The surface that the binder covered, on a bacterial RNA polymerase sigma factor, was mostly helical, with nonpolar side chains lying among charged and polar ones. The binder, a 70-residue miniprotein, met it chiefly through its β-strands. All structures and binding effects described here were predicted by computation, and none was measured.

Target sequence: MEEFFRSIERQAFRIALFACNNREDALDLVQDSMCSFISKYSRKAESEWKPLFYKILQNKIRDLHRKRSVRSYWQVWTGGASDEDDTDPLERLEDKKGLNPEQETQNMQALEKLQDELKQLSLKQQQVFLLRAWEGLSISETAVAMGCSEGAIKSHYSRATERLKKKLGKYWP

Starting binder: MEETIKKLKELARREGASILGMSIDEDVTVVILYAKDAKKFEEFAKKYKAAIYEFPDNNGVLIILIFDNN

Co-folded model of the target and the binder:
């Protein structure tokens, strides 16, 4: 079990960070997913572990985005009702960005630039791209992780790759 | 496509680049790698008609190659 988590933790963190845009939230999501995986799937065959781990992670990412959407909607509504409230919901979100412990890792800057290019895709399309191209899950494994059909995975992935081909820099015909 | 990927892996080994991810589908192949510089991979993309995108940072460059398999 521990060897499995060591084998995926760096990639899982990068995928979570891409979705959260906050290192502390990404670390928490990965740790929570590892705990949940032990509880739910530790009896499954090791060949099933990676897609089942990412199923847990993707569910938590979706829940986080649902909470952000509701909170953001509510905060915008209340913010529009007053002159200069003490708490600006957008400013509080910005404060969370200020503290990044370390291991920044050179790849993080490049990953942030890639994230900016993919922002026009839905969260689901971004995550399908990362699971397929970055983590190397098959279409079938990605379907398990995302909780949707293989046809939907193919469609999401095709849209993500076509978007990158149109927006990326040099293309050498 | 298998032959092209074999040549790409050999180039990556010679250049000391790391292949970070790869997806080979019926219609499209995507390779993500990290290299010291992009020059040899730009030449490769030109030769094999791949789209290439480069995300430089302080120590090197993250590269995405996208091949149409048709």
């Amino acid at each position: 079990m521990e060897e499995f988590f060591r084998s995926i933790e760096r990639q899982a963190f990068r995928i979570a960070l891409f979705a959260c845009n906050n290192r502390e939230d990404a670390l928490d999501l990965v740790q929570d997913s590892m705990c949940s995986f032990i509880s739910k799937y530790s009896r499954k065959a090791e060949s099933e572990w990676k897609p089942l781990f990412y199923k847990i992670l993707q569910n938590k990412i979706r829940d986080l985005h649902r909470k952000r959407s509701v909170r953001s909607y509510w905060q915008v509504w209340t913010g529009g009702a007053s002159d200069e409230d003490d708490t600006d919901p957008l400013e509080r979100l910005e404060d969370k960005k200020g503290l990044n412990p370390e291991q920044e890792t050179q790849n993080m800057q490049a990953l942030e630039k890639l994230q900016d290019e993919l922002k026009q895709l839905s969260l689901k399309q971004q995550q399908v791209f990362l699971l397929r191209a970055w983590e190397g899950l098959s279409i079938s494994e990605t379907a398990v992780a995302m909780g949707c059909s293989e046809g939907a995975i193919k469609s999401h992935y095709s849209r993500a790759t076509e978007r990158l081909k149109k927006k990326l820099g040099k293309y050498w015909p | 496509m298998e032959e092209t990927i074999k040549k790409l892996k050999e180039l990556a080994r010679r250049e000391g680049a790391s292949i970070l991810g790869m997806s080979i589908d019926e219609d499209v192949t995507v390779v993500i790698l990290y290299a010291k510089d992009a020059k040899k991979f730009e030449e490769f993309a030109k030769k094999y008609k791949a789209a290439i995108y480069e995300f430089p940072d302080n120590n090197g460059v993250l590269i995405i190659l996208i091949f149409d398999n048709n």

Each trial mutated the incumbent, the best binder so far, and was judged against it.

Trial 1 combined I32F, A45K and D68P, and was predicted to be harmful. Binder I32, on strand 2, had rested against target A133 and W134, helical A45 had grazed target W172, and D68 had formed a salt bridge with target K165. Proline cannot supply that charge, and phenylalanine may have crowded its site, but no reliable complex emerged to distinguish these possibilities.

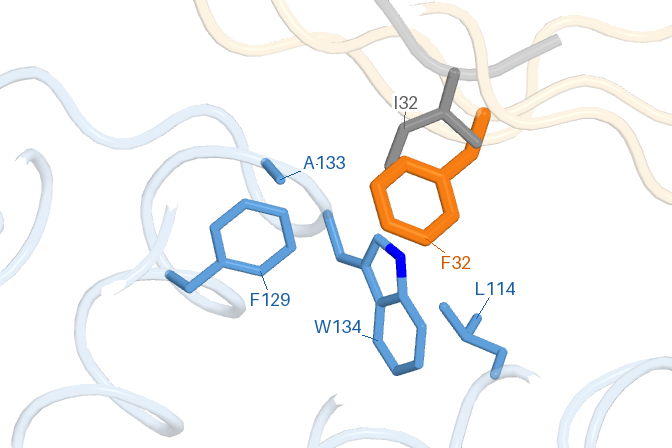
I32F near target F129, A133 and W134, with the old side chain gray, the new one orange and target residues blue. Here and below, any dashes link polar atoms that lie close in one sampled model; only those that persist from model to model count as bonds in the text.

In trial 2, I52F on strand 3 was predicted to be harmless, though no improvement, and was not kept. Both residues touched target K170 and hydrogen-bonded to it backbone to backbone, an interaction that needs no particular side chain.

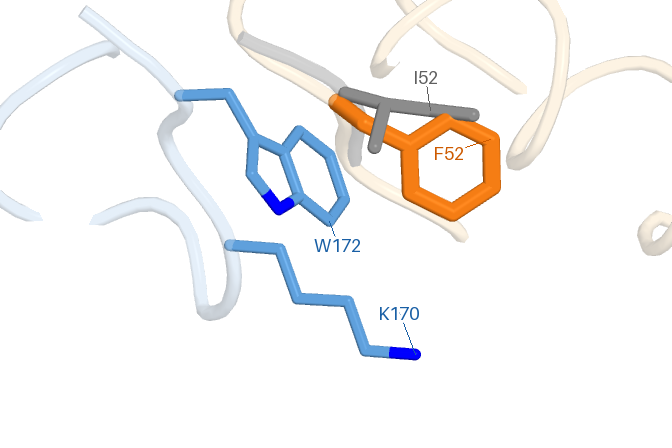
I52F beside target K170 and W172.

Trial 3 made I64L on strand 4, which was predicted to be helpful and became the incumbent. Isoleucine had touched target L114; leucine reached target F129 instead, while binder V28 gained contact with target Y157 and T161. Moving the side chain's branch outward probably suited this nonpolar patch.

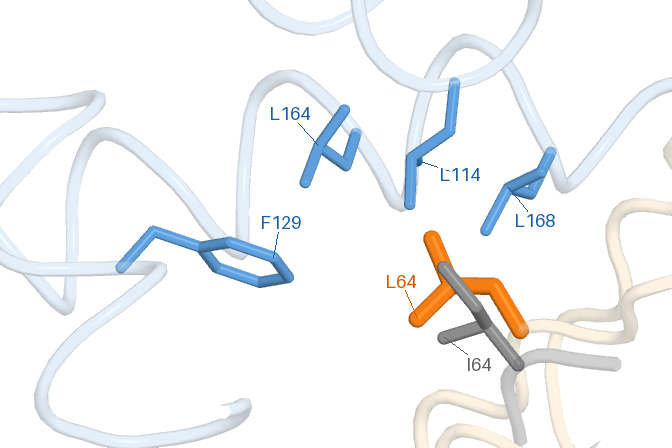
I64L among target L114, F129, L164 and L168.

The pairing of I32L with L64Q in trial 4 was predicted to be very harmful, and gave no dependable binding arrangement. The original residues had touched target A133, W134 and F129. Burying a polar amide is costly, although the reshaped side chain at 32 could also have been responsible.

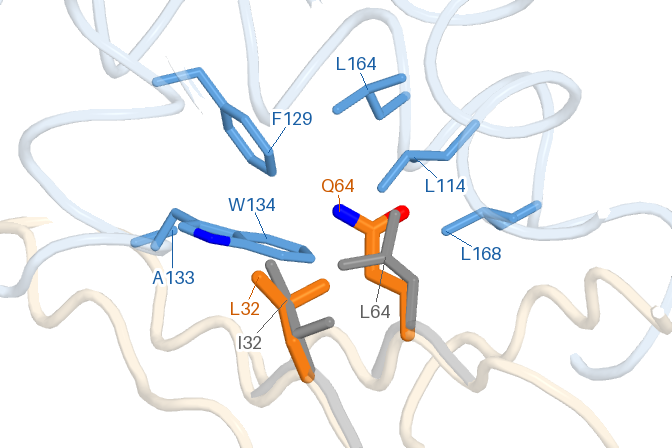
I32L and L64Q laid onto the earlier design's pose, near target F129, A133 and W134.

Trial 5 introduced L20Q and I52F, together predicted to be helpful; both were carried forward. On strand 1, binder L20 had offered a backbone hydrogen bond to target Q11, whereas glutamine hydrogen-bonded to target R14 and lay against W134. Position 52 made only glancing contacts before and after. Since I52F alone had been neutral earlier, the new amide was the likelier contributor.

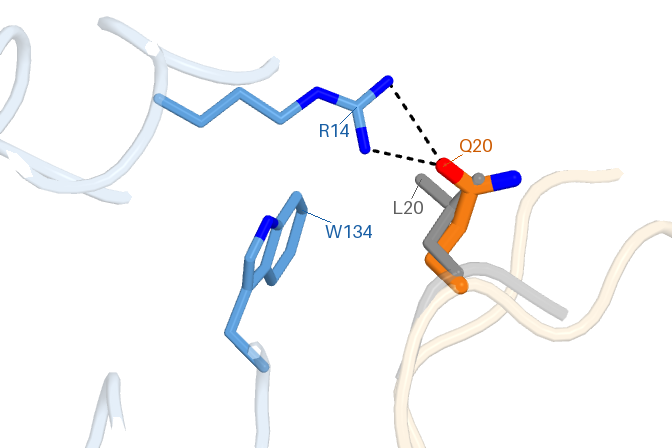
L20Q beside target R14 and W134.

For trial 6, S23V, I32V and A51Y were predicted to be severely harmful. Binder S23, on strand 1, had hydrogen-bonded to target Y157, which valine's side chain cannot do. Valine also shortened the residue facing target A133 and W134, and tyrosine added bulk on strand 3 against target K165. Without a trustworthy model, the cause remained open.

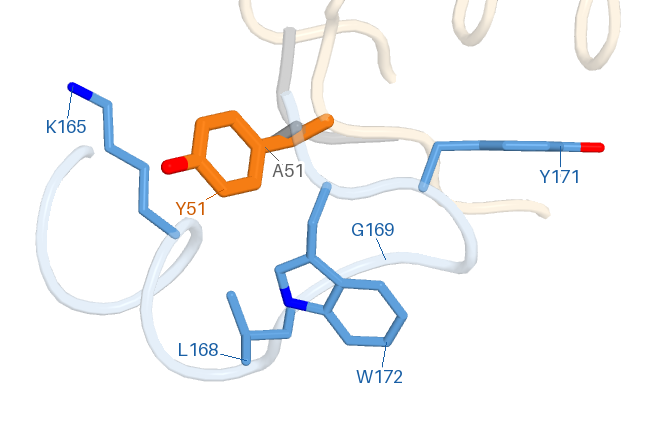
A51Y near target K165, L168 and Y171.

Trial 7, comprising I32M, F52Q and I66W, was predicted to be very harmful. Binder F52 had been peripheral, but I32 had met target A133 and W134, and I66, on strand 4, had fitted against target T161, L164 and K165. Flexible methionine or bulky tryptophan may have spoiled those fits; the variant could not be placed with confidence.

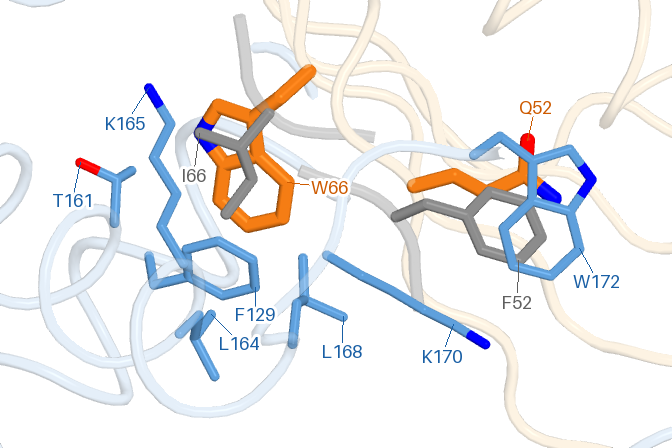
I66W and F52Q near target T161, L164, K165 and K170.

F55Y and N58K, in trial 8, were predicted to be harmful. On strand 3, tyrosine kept phenylalanine's contacts with target A110, K113, L114 and E117, and loop position 58 still only brushed target Q109. These unchanged contacts did not explain the decline.

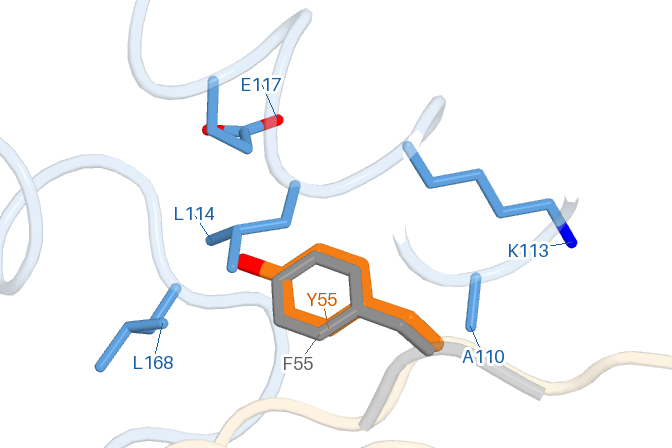
F55Y against target A110, K113, L114 and E117.

Trial 9 tested E54G alone, and it was predicted to be harmful. This strand 3 position exchanged a faint contact with target K170 for one with W172. Glycine can loosen a strand, but the contacts offered no clear reason.

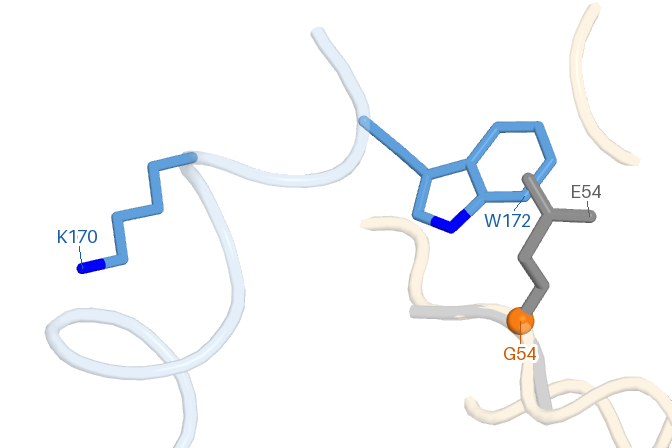
E54G near target K170 and W172.

Trial 10 joined Y53G, E54G and F55Y, a set predicted to be helpful that became the incumbent. Binder Y53 had touched target L168 and hydrogen-bonded to the backbone of target L164; glycine only skimmed L168, and position 54 lost its faint contact. Binder Y55 now hydrogen-bonded to target E117 while lying along K113 and L114. Trimming its neighbors may have let the hydroxyl settle into place. Two of these mutations had appeared in unfavorable trials, so the gain could be assigned only to the combination.

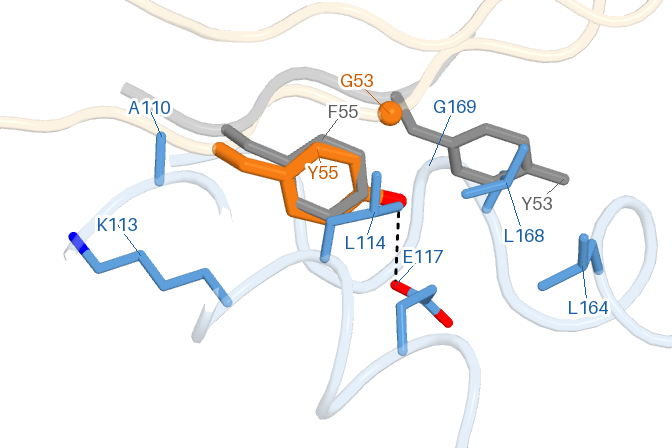
F55Y and Y53G near target K113, L114, E117 and L168.

In trial 11, A38K, E42N and N59T were predicted to be strongly harmful. Helical positions 38 and 42 had no lasting target contact before or after, while loop residue 59 lost its contact with target Q106. The binder shifted, and its Y55 lost the hydrogen bond to target E117. Changes away from the interface may have contributed indirectly.

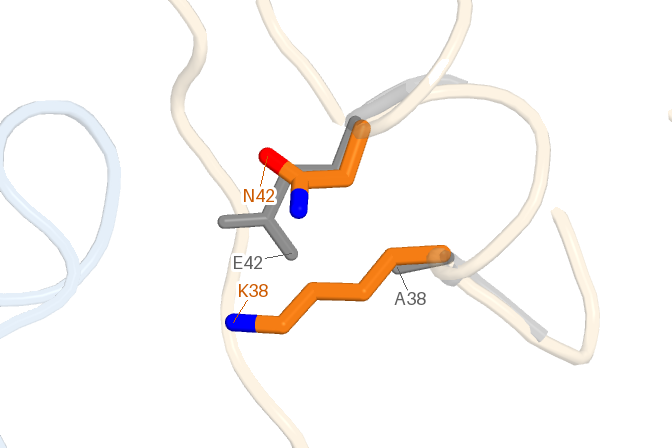
E42N and A38K, with the old binder laid onto the new pose and no target residue close enough to draw.

Q20I with S23Q made up trial 12 and was predicted to be harmful. Isoleucine touched target W134 but gave up the hydrogen bonds to target Q11 and R14. Binder S23 had hydrogen-bonded to target R132 and Y157; the longer glutamine bonded instead to the backbone of target R132 and L137. Binder M22 also lost its backbone pairing with target A133, suggesting that strand 1 had been displaced.

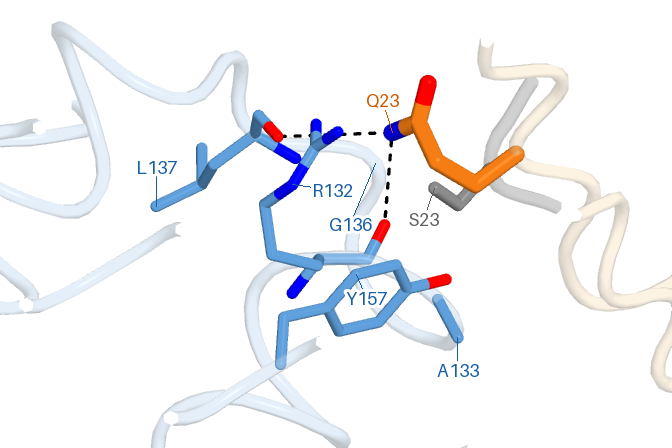
S23Q near target R132, A133, L137 and Y157.

Trial 13 changed one residue, Y55M, and was predicted to be harmful. Methionine left target K113, L114 and E117 for F18, Q115 and a backbone bond with L111, and binder P56 lost its backbone bond to target K113. A new salt bridge from binder D57 to target R14 did not compensate. The ring and hydroxyl had probably helped hold this edge in position.

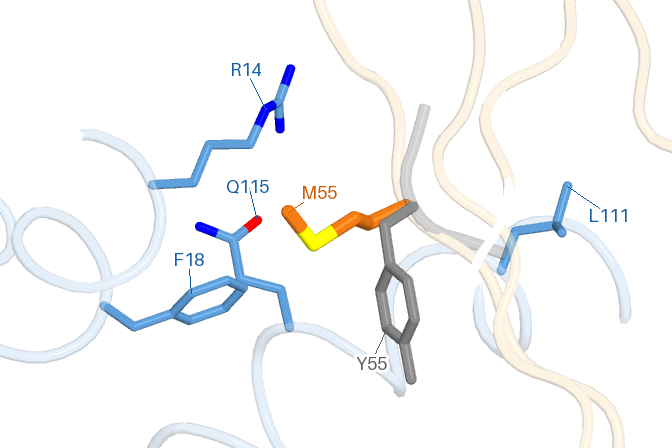
Y55M near target R14, F18, L111 and Q115, with the old binder laid onto the new pose.

The strand 4 mutations of trial 14, L62F and L64M, were predicted to be highly harmful. Position 62 kept target W134 but traded A110 and L114 for R14, and position 64 moved from target L168 to L114 and F129. The binder slid, pulling its Y55 away from target K113 and E117. Both replacements were nonpolar, so shape was the probable problem.

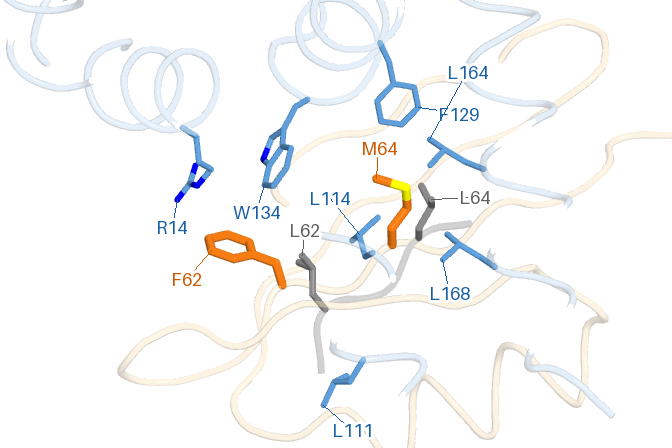
L62F and L64M among target R14, L114, F129 and W134.

Trial 15 brought A38L, P56V and I66T, predicted to be very harmful, with no credible complex. Binder A38 had made no sustained contact, P56 had bonded through its backbone to target K113, and I66 had rested on target L164 and K165. Losing proline's rigidity or isoleucine's nonpolar surface could have mattered.

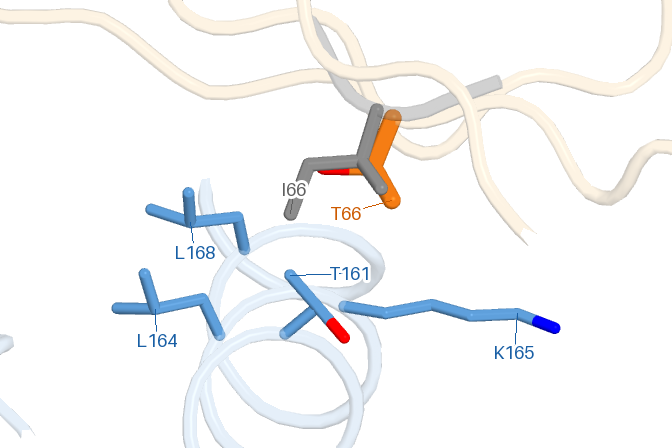
I66T near target T161, L164, K165 and L168.

In trial 16, Q20Y, M22F and E42M were predicted to be harmful. Tyrosine touched target W134 and hydrogen-bonded to N107, replacing the bonds to target Q11 and R14. Binder F22 preserved the backbone pairing with target A133, and M42 gained only a passing contact with target W172. As in trial 12, losing the R14 bond accompanied a decline without being isolated as its cause.

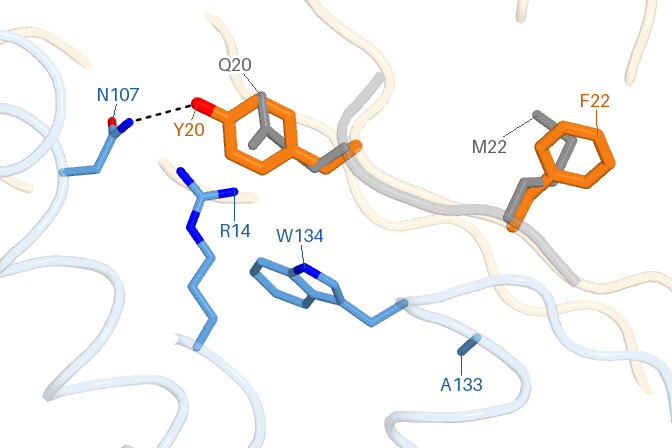
Q20Y and M22F near target R14, N107, A133 and W134.

The best design overall was that of trial 10, predicted to be far better than the start. It carried L20Q, I52F, Y53G, E54G, F55Y and I64L.

Final binder: MEETIKKLKELARREGASIQGMSIDEDVTVVILYAKDAKKFEEFAKKYKAAFGGYPDNNGVLILLIFDNN

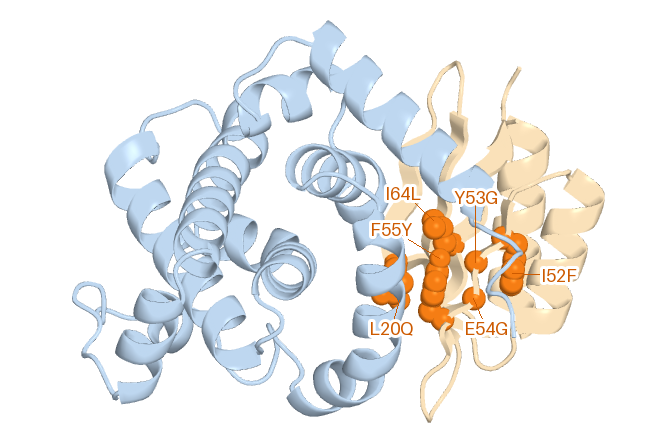
The final complex, with the target pale blue, the binder pale orange and side chains differing from the start as orange spheres.

The predictions favored a binder with an aliphatic center: V30 and I32 over target F129, A133 and W134, and L62, L64 and I66 along target L114, L168 and L164. Every variant that changed I32 fared worse, though always with other mutations present.

Around that center, the models favored well-placed polar groups: binder Q20 toward target R14, a small S23 toward target R132 and Y157, and aspartates at 25 and 68 opposite target R132 and K165. Binder Y55 suited target K113, L114 and E117 when accompanied by glycines at 53 and 54, while position 52 accepted isoleucine or phenylalanine. The predictions argued against methionine at 55 and against combinations that made the center bulkier or more polar, or disturbed the backbone bonds from binder M22 to target A133 and from binder P56 to target K113.